# Design review: a minibinder against a DUF4911 domain-containing protein

The target was a DUF4911 domain-containing protein from Desulfovibrionaceae: MAKKRTRKPRPPLPAPSWSSMLYARIDKKYIGMFRFLLEAQDNLGYASVVDNYECILKITFSPHQEREMRAFLKGMQTTIPFEVFERPAT

The starting design was a helical minibinder of 87 residues: SFEEAAQRLHLLQKNLGALFDELLSEKEQEKFIEAMNKAFEGDGRPDTRAKTIRFIRRMKKAVRDFVEEHLTSPETKSQFLNVLDPH

Predicted starting complex, target first:
């Protein structure tokens, strides 16, 4: 079930603050279950709605758990359709 | 306390997630997803004890309705109901 990370941290940029972020584009009808499954993981991270009209969630997690978060998201994509991206669309 | 209620919610989600993954057919999973999306309709994470207890109650109702409407195996129903009421 483990999936290879498909992306390095986007920035060779200055160190992120005390948390890292990813974004998901997801149909509204799956937001509840997405949050349910993410919050079911022991202290992995959480999601908040950034844009109801664009159906964008912000996924917040510790930089130390990036590999685990990305693996979890890949696994969850087999149950719930959504796309992951590194920064919000402009 | 809020921390106790939040832990109850987390454990409920964890245990239900395991049953969802292990015991539900694809069709039953689709119905469970619908139930959870309805239960999570509304704002973000509950941030007080009272909100958290109301959210737990709402989630339990959604799961009970799901179990009664969509599951037929007595063993699977029992496992879901035991997660909702461990006493």
């Amino acid at each position: 079930m483990a999936k290879k990370r498909t992306r390095k941290p986007r920035p060779p940029l200055p160190a992120p603050s005390w948390s890292s972020m990813l974004y998901a584009r997801i149909d509204k009808k799956y937001i509840g279950m997405f949050r349910f499954l993410l919050e079911a993981q022991d202290n992995l991270g959480y999601a908040s709605v950034v844009d109801n009209y664009e159906c964008i969630l912000k996924i917040t997690f510790s930089p130390h758990q990036e590999r685990e978060m990305r693996a979890f998201l890949k696994g969850m994509q087999t149950t719930i359709p959504f796309e992951v991206f590194e920064r919000p669309a402009t | 306390s809020f921390e106790e209620a939040a832990q109850r919610l987390h454990l409920l989600q964890k245990n239900l997630g395991a049953l969802f993954d292990e015991l539900l057919s694809e069709k039953e999973q689709e119905k469970f997803i619908e139930a959870m999306n309805k239960a999570f309709e509304g704002d973000g994470r509950p941030d007080t004890r009272a909100k958290t207890i109301r959210f737990i109650r709402r989630m339990k109702k959604a799961v009970r309705d799901f179990v009664e409407e969509h599951l037929t195996s007595p063993e699977t129903k029992s496992q879901f109901l035991n997660v909702l009421d461990p006493h």

The site centred on a target helix whose hydrophobic face, Met33, Phe36 and Leu37, was bordered by the charged Lys29, Arg35, Glu39 and, in the following loop, Asp42. Target Tyr46, Thr79 and Ile80 lay at the edges. The binder met this surface mainly with its first two helices and the loop after helix 2, while helix 3 added Met59 against target Phe36.

All structures and binding outcomes here were predicted by computer, and none was measured. Each design was made from the current lead, the best design up to that point, and compared with it.

## Around target Phe36 and Glu39

The predicted binding call for Gln13 to Lys, in binder helix 1, was a loss. The glutamine had rested against target Phe36 and Ala40 and hydrogen-bonded to Glu39. Lysine might seem a natural partner for that glutamate, but the variant could not be placed reliably on the target. The shorter, neutral amide may have suited this partly hydrophobic spot better. The starting design remained the lead.

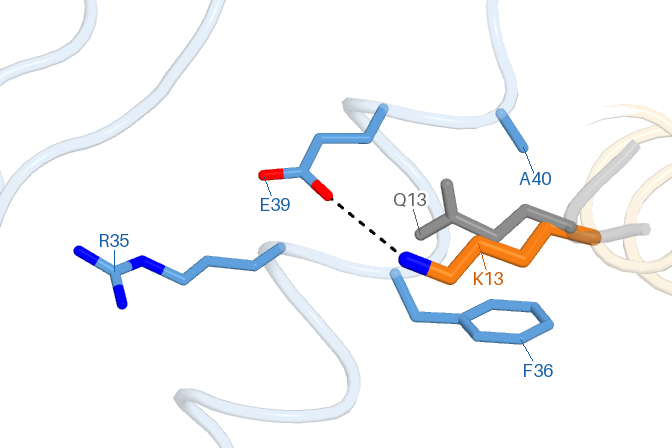
Binder Gln13 to Lys, with the old side chain in gray, the new one in orange, and target Arg35, Phe36, Glu39 and Ala40 in blue. Only one of the repeated predictions is pictured each time, with dashes for its possible hydrogen bonds; the discussion ignores those that don't recur across predictions.

By the model's reckoning, Phe40 to Tyr, in binder helix 2, made a far stronger binder than the current lead. Phenylalanine had lain against target Gly32 and Phe36. Tyrosine kept those contacts, reached Arg35 and hydrogen-bonded to Glu39, so its hydroxyl probably supplied a polar anchor without sacrificing the ring's packing. Nearby contacts shifted too, with binder Asn37 losing its hydrogen bond to the target Gly32 backbone. This design became the lead.

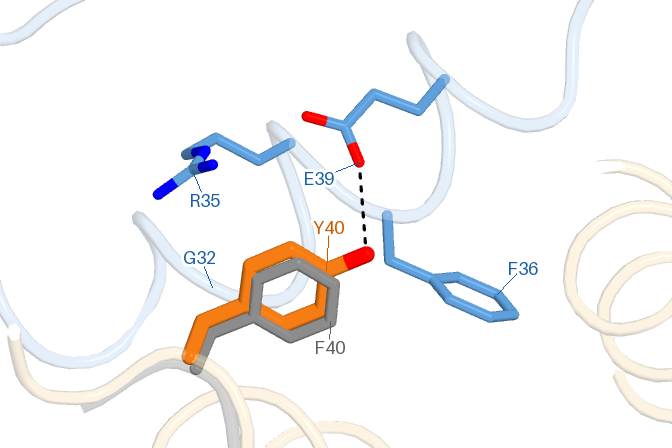
Binder Phe40 to Tyr beside target Gly32, Arg35, Phe36 and Glu39.

## Helix 2 against target Met33

With Ile33 to Asp on the binder, predicted affinity decreased sharply relative to the current lead. Isoleucine had nestled among target Tyr30, Met33 and Ile80, whereas the variant gave no dependable bound structure. The likely cost was forcing a carboxylate, which prefers water, into a hydrophobic patch. Ile33 stayed.

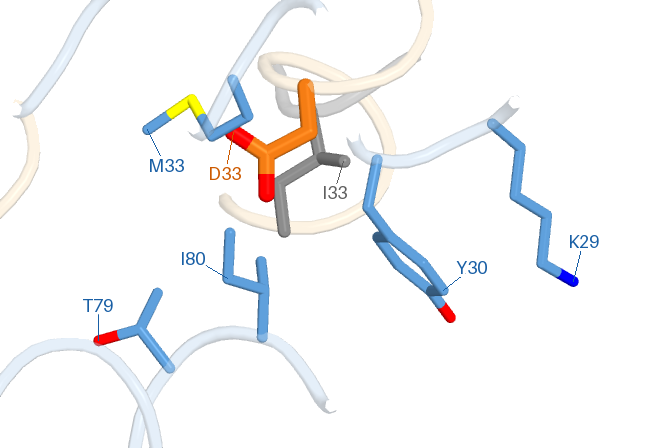
Binder Ile33 to Asp, laid onto the earlier design's pose, with target Lys29, Tyr30, Met33, Thr79 and Ile80.

When it came to binder Met36 to Tyr, modelled binding got much worse. Methionine had fitted against target Met33 and Phe36 in the middle of the interface. With tyrosine, no convincing complex emerged, perhaps because a rigid ring could not follow the path of the flexible methionine. The substitution was dropped.

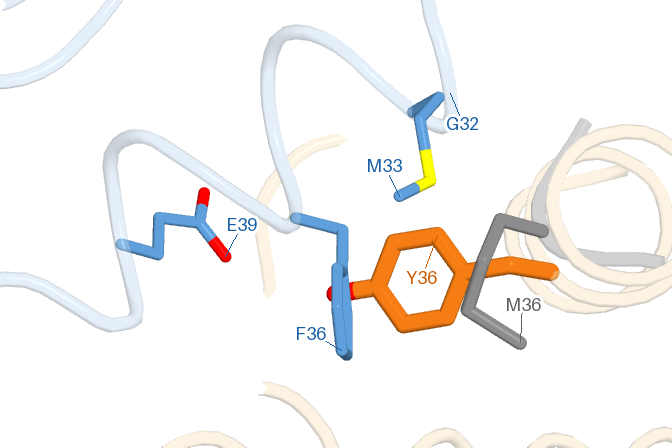
Binder Met36 to Tyr, laid onto the earlier design's pose, with target Gly32, Met33, Phe36 and Glu39.

The Met36 to Phe variant behaved in the prediction as a severely compromised binder. Again, the methionine's packing against target Met33 and Phe36 gave way to an uncertain placement. Since phenylalanine has no hydroxyl, the shape and bulk of the ring seemed the likelier problem in both aromatic designs. The lead was unchanged.

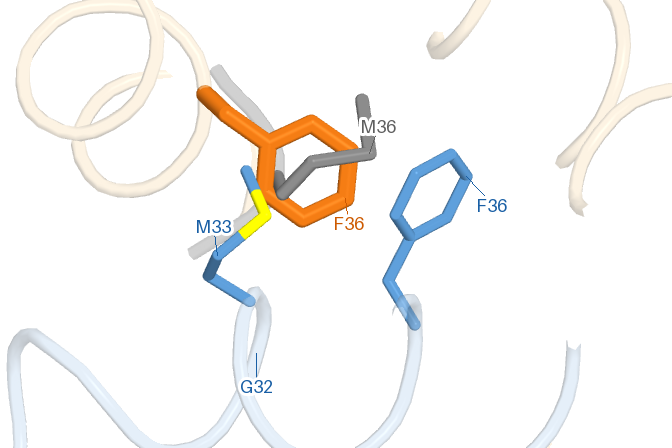
Binder Met36 to Phe near target Gly32, Met33 and Phe36.

When Met36 to Asn was put into the binder, computed affinity fell, though less than with the rings. Asparagine still touched target Met33 and Phe36, and both it and binder Asn37 formed hydrogen bonds to the target Gly32 backbone. Binder Gln13 and Lys14 lost some packing. A small polar residue apparently fitted but could not replace methionine's hydrophobic surface, and Met36 was kept.

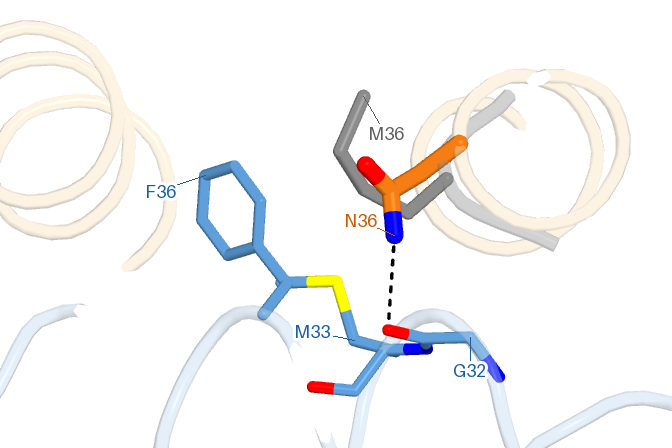
Binder Met36 to Asn near target Gly32, Met33 and Phe36.

## Helix 1 and the loop after helix 2

The predicted binding call for Asp21 to Tyr, in binder helix 1, was a gain. Aspartate had made no lasting contact with the target. Tyrosine lay against target Leu37 and Thr79 and hydrogen-bonded to the latter, probably helping by extending the interface over surface that the short acid had left uncovered. This design became the lead, carrying Tyr21 and Tyr40.

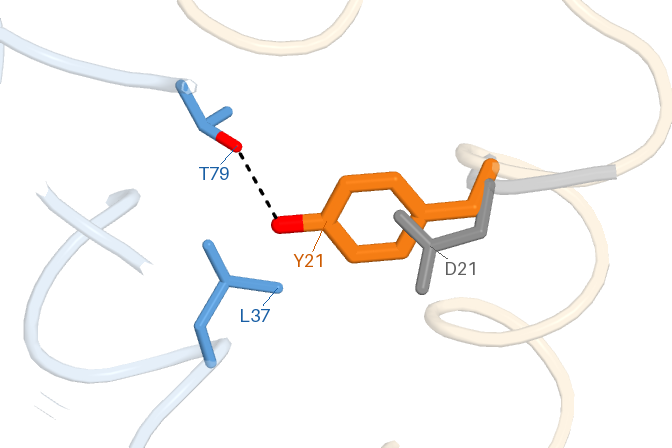
Binder Asp21 to Tyr beside target Leu37 and Thr79.

The design combining Asp43 to Gln, in the binder's loop, with Pro86 to Ser, in helix 4, was by the model's reckoning a stronger binder. Position 43 hydrogen-bonded to target Arg35 through its backbone both before and after, and neither residue at 86 engaged the target consistently. The contacts did not explain the gain, and neither substitution could be credited alone. Both were carried forward.

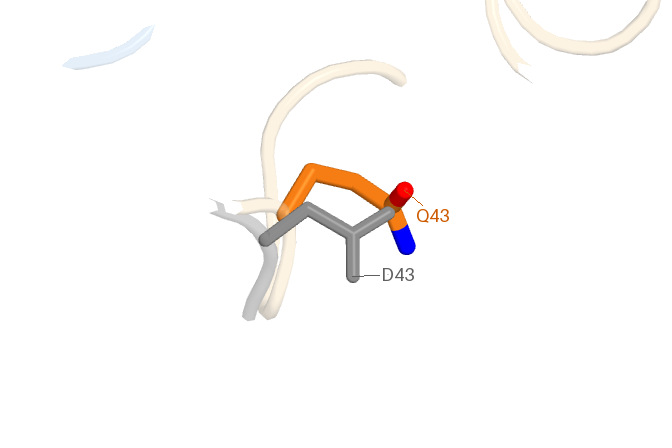
Binder Asp43 to Gln, with no target residue close enough to be drawn.

With Leu16 to Ser in binder helix 1, expected affinity decreased. Leucine had pressed against target Phe36, which serine only grazed. Binder Phe20 also lost contact with target Met33 and Thr79, while binder Tyr21 traded target Leu37 for Met33. The leucine may therefore have both covered Phe36 and steadied its own neighbours. It was retained.

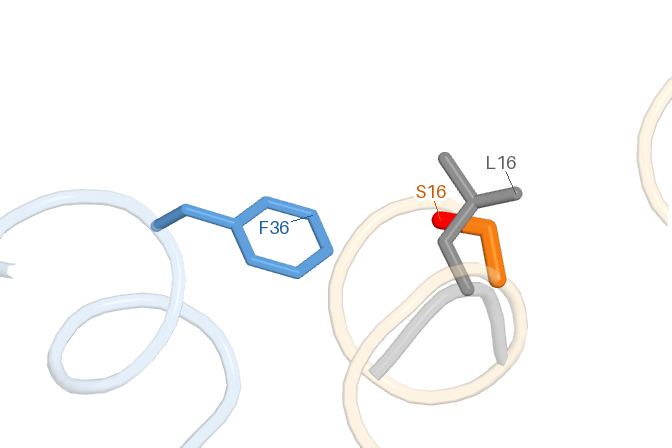
Binder Leu16 to Ser beside target Phe36.

## The target helix and its flanks

When it came to binder His10 to Met together with Tyr40 to Phe, predicted binding got much worse. In helix 1, histidine had hydrogen-bonded to target Asp42 and the Glu39 backbone and touched Ala40 and Gln41; methionine made no stable contact. Phe40 met only target Gly32 and Met33, giving up Arg35, Phe36 and Glu39. The salt bridge from binder Lys14 to target Asp42 also disappeared, as did hydrogen bonds from binder Gln13 and Tyr21. The polar network seemed to have loosened broadly, and neither substitution was kept.

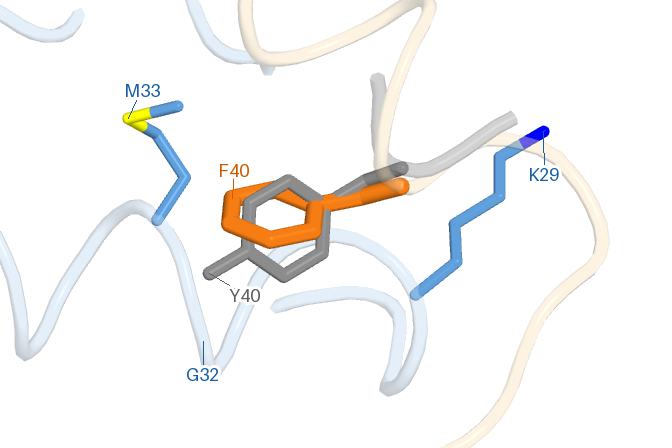
Binder Tyr40 to Phe, with the old binder laid onto the new pose, near target Lys29, Gly32 and Met33.

The Arg45 to Phe variant behaved in the model as a much poorer binder. This loop arginine had leaned on Tyr46 in a target strand. Although phenylalanine could in principle stack there, the variant had no reliable bound position. Arginine's flexibility or its charge may have mattered, and it stayed.

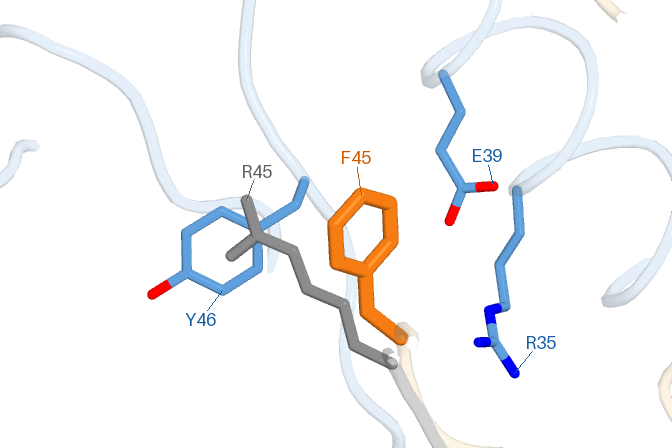
Binder Arg45 to Phe, laid onto the earlier design's pose, with target Arg35, Glu39 and Tyr46.

When Tyr40 to Met was put into the binder, predicted affinity fell. Methionine preserved the packing against target Gly32, Arg35 and Phe36 but lost Glu39, hydrogen bond included. Farther away, binder Tyr21 lost its bond to target Thr79, and binder Ile33 parted from target Ile80. Hydrophobic bulk seemed to do only part of the tyrosine's job, and the lead stood.

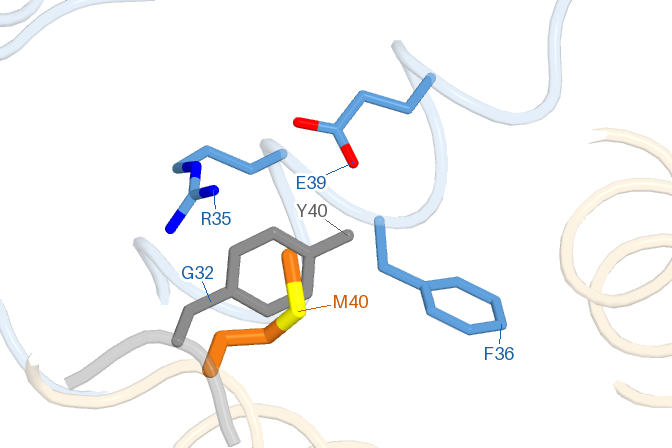
Binder Tyr40 to Met beside target Gly32, Arg35, Phe36 and Glu39.

The computed binding call for binder Tyr21 to Phe was essentially no change. The ring still covered target Leu37 and Thr79, without the hydrogen bond to Thr79. This suggested that packing was what counted at position 21, in contrast to position 40, where adding a hydroxyl had made a large difference. The lead kept Tyr21.

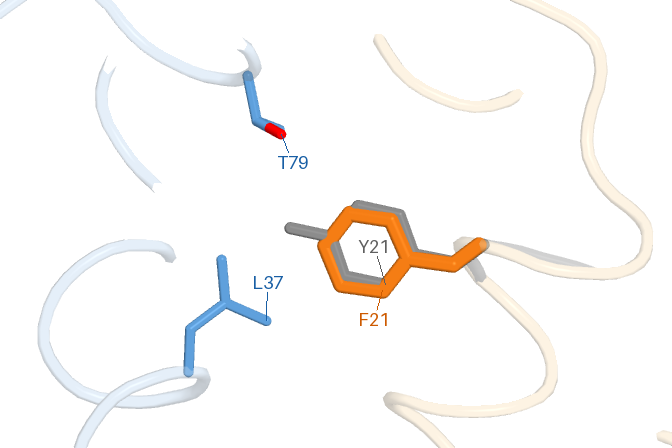
Binder Tyr21 to Phe beside target Leu37 and Thr79.

By the model's reckoning, Gln13 to Trp combined with Arg45 to Met made a far weaker binder. Gln13 had contacted target Phe36, Glu39 and Ala40, and Arg45 had contacted target Tyr46, but the variant's placement was too uncertain to assign new contacts. Crowding by tryptophan and loss of the amide or the charge were all plausible causes that this design could not separate. Both substitutions were dropped.

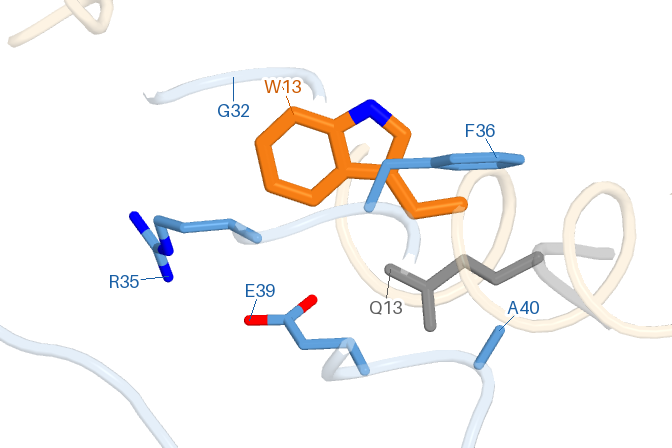
Binder Gln13 to Trp near target Gly32, Arg35, Phe36, Glu39 and Ala40.

With Asn37 to Arg in binder helix 2, predicted affinity roughly matched the current lead. Both side chains rested against target Lys29, although binder Ile33 lost its contact with target Ile80. Placing arginine beside lysine carried no evident penalty, perhaps because their charged ends could turn toward water. Asn37 remained.

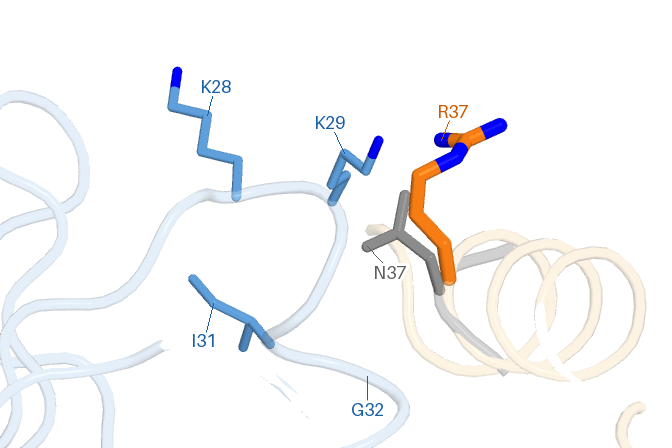
Binder Asn37 to Arg near target Lys28, Lys29, Ile31 and Gly32.

## Helices 1 and 2 over target Gly32 and Phe36

When it came to binder Gly17 to Tyr together with Tyr40 to Ser, modelled binding got much worse. In helix 1, Gly17 had only brushed target Phe36, while Tyr17 lay against Phe36, Leu37 and Ala40. Ser40, however, scarcely reached target Gly32 and lost the rest of the tyrosine's contacts. That loss plausibly outweighed the new packing, but Tyr17 was never assessed alone. Neither was carried forward.

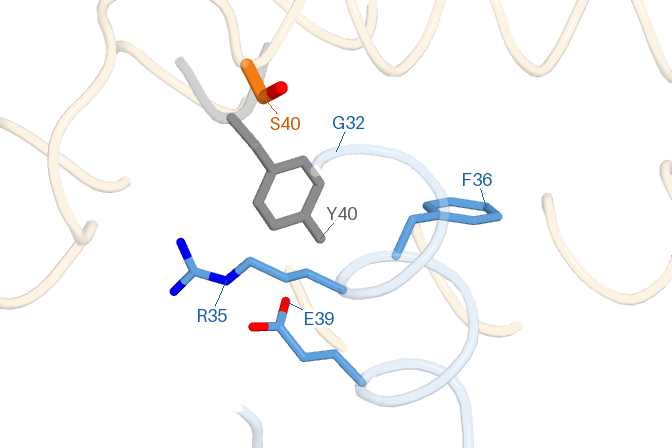
Binder Tyr40 to Ser near target Gly32, Arg35, Phe36 and Glu39.

The Tyr40 to Gln variant behaved in the prediction as a badly compromised binder. Glutamine touched target Gly32 and bonded to its backbone but no longer met Arg35, Phe36 or Glu39. Binder Arg45 gained a salt bridge to target Glu39, while binder Gln13 and Tyr21 lost their hydrogen bonds. Since methionine had fared less badly, hydrophobic coverage here appeared to matter more than these new polar contacts. Tyr40 stayed.

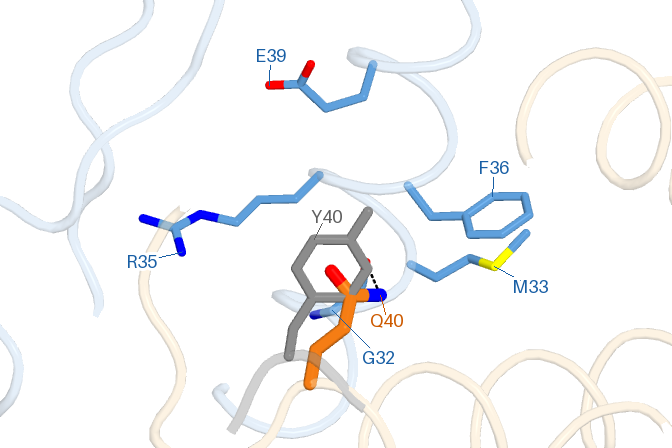
Binder Tyr40 to Gln near target Gly32, Met33, Arg35, Phe36 and Glu39.

When Gly17 to Ser and Met36 to Gly were put into the binder, expected affinity fell. Ser17 made only glancing contact with target Phe36, Leu37 and Ala40. Gly36 gave up the packing against target Met33 and Phe36 and just skimmed Gly32, whose backbone gained a hydrogen bond from binder Asn37. A gap left by methionine, or glycine's poor helix propensity, could explain the loss, though Ser17 may have contributed. The lead was unchanged.

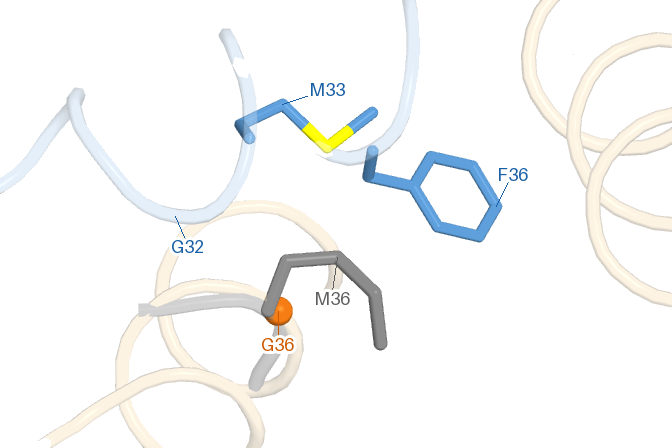
Binder Met36 to Gly near target Gly32, Met33 and Phe36.

## The whole interface

The best design carried Asp21 to Tyr, Phe40 to Tyr, Asp43 to Gln and Pro86 to Ser. It was predicted to bind far better than the start, with a confidently modelled interface.

Its sequence was: SFEEAAQRLHLLQKNLGALFYELLSEKEQEKFIEAMNKAYEGQGRPDTRAKTIRFIRRMKKAVRDFVEEHLTSPETKSQFLNVLDSH

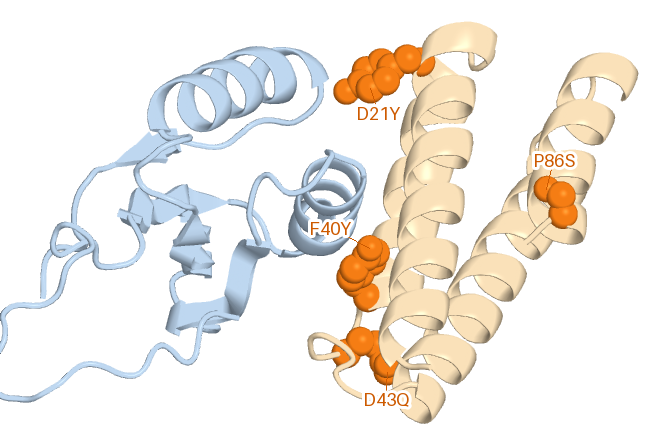
The final complex, with the target in pale blue, the binder in pale orange and the side chains that differ from the start as orange spheres.

The predictions favored a close hydrophobic fit around target Met33 and Phe36, with leucine at binder position 16, isoleucine at 33 and flexible methionine at 36. Binder Phe20, Phe32 and Met59 shared this surface but were never varied. Position 40 did best with tyrosine, which combined packing with a hydrogen bond to target Glu39. At position 21, either tyrosine or phenylalanine served to cover target Leu37 and Thr79.

At the rim, the favored design faced target Glu39 and Asp42 with the polar His10, Gln13 and Lys14, and target Tyr46 with Arg45. Binder position 37 accepted asparagine or arginine, while Gln43 and Ser86 were supported only as a pair. The predictions argued against lysine at 13, serine at 16, an acid at 33, a ring or a small residue at 36, phenylalanine at 45, and every alternative to tyrosine tried at 40. At the centre of this site, new hydrogen bonds to the target backbone did not make up for lost hydrophobic bulk.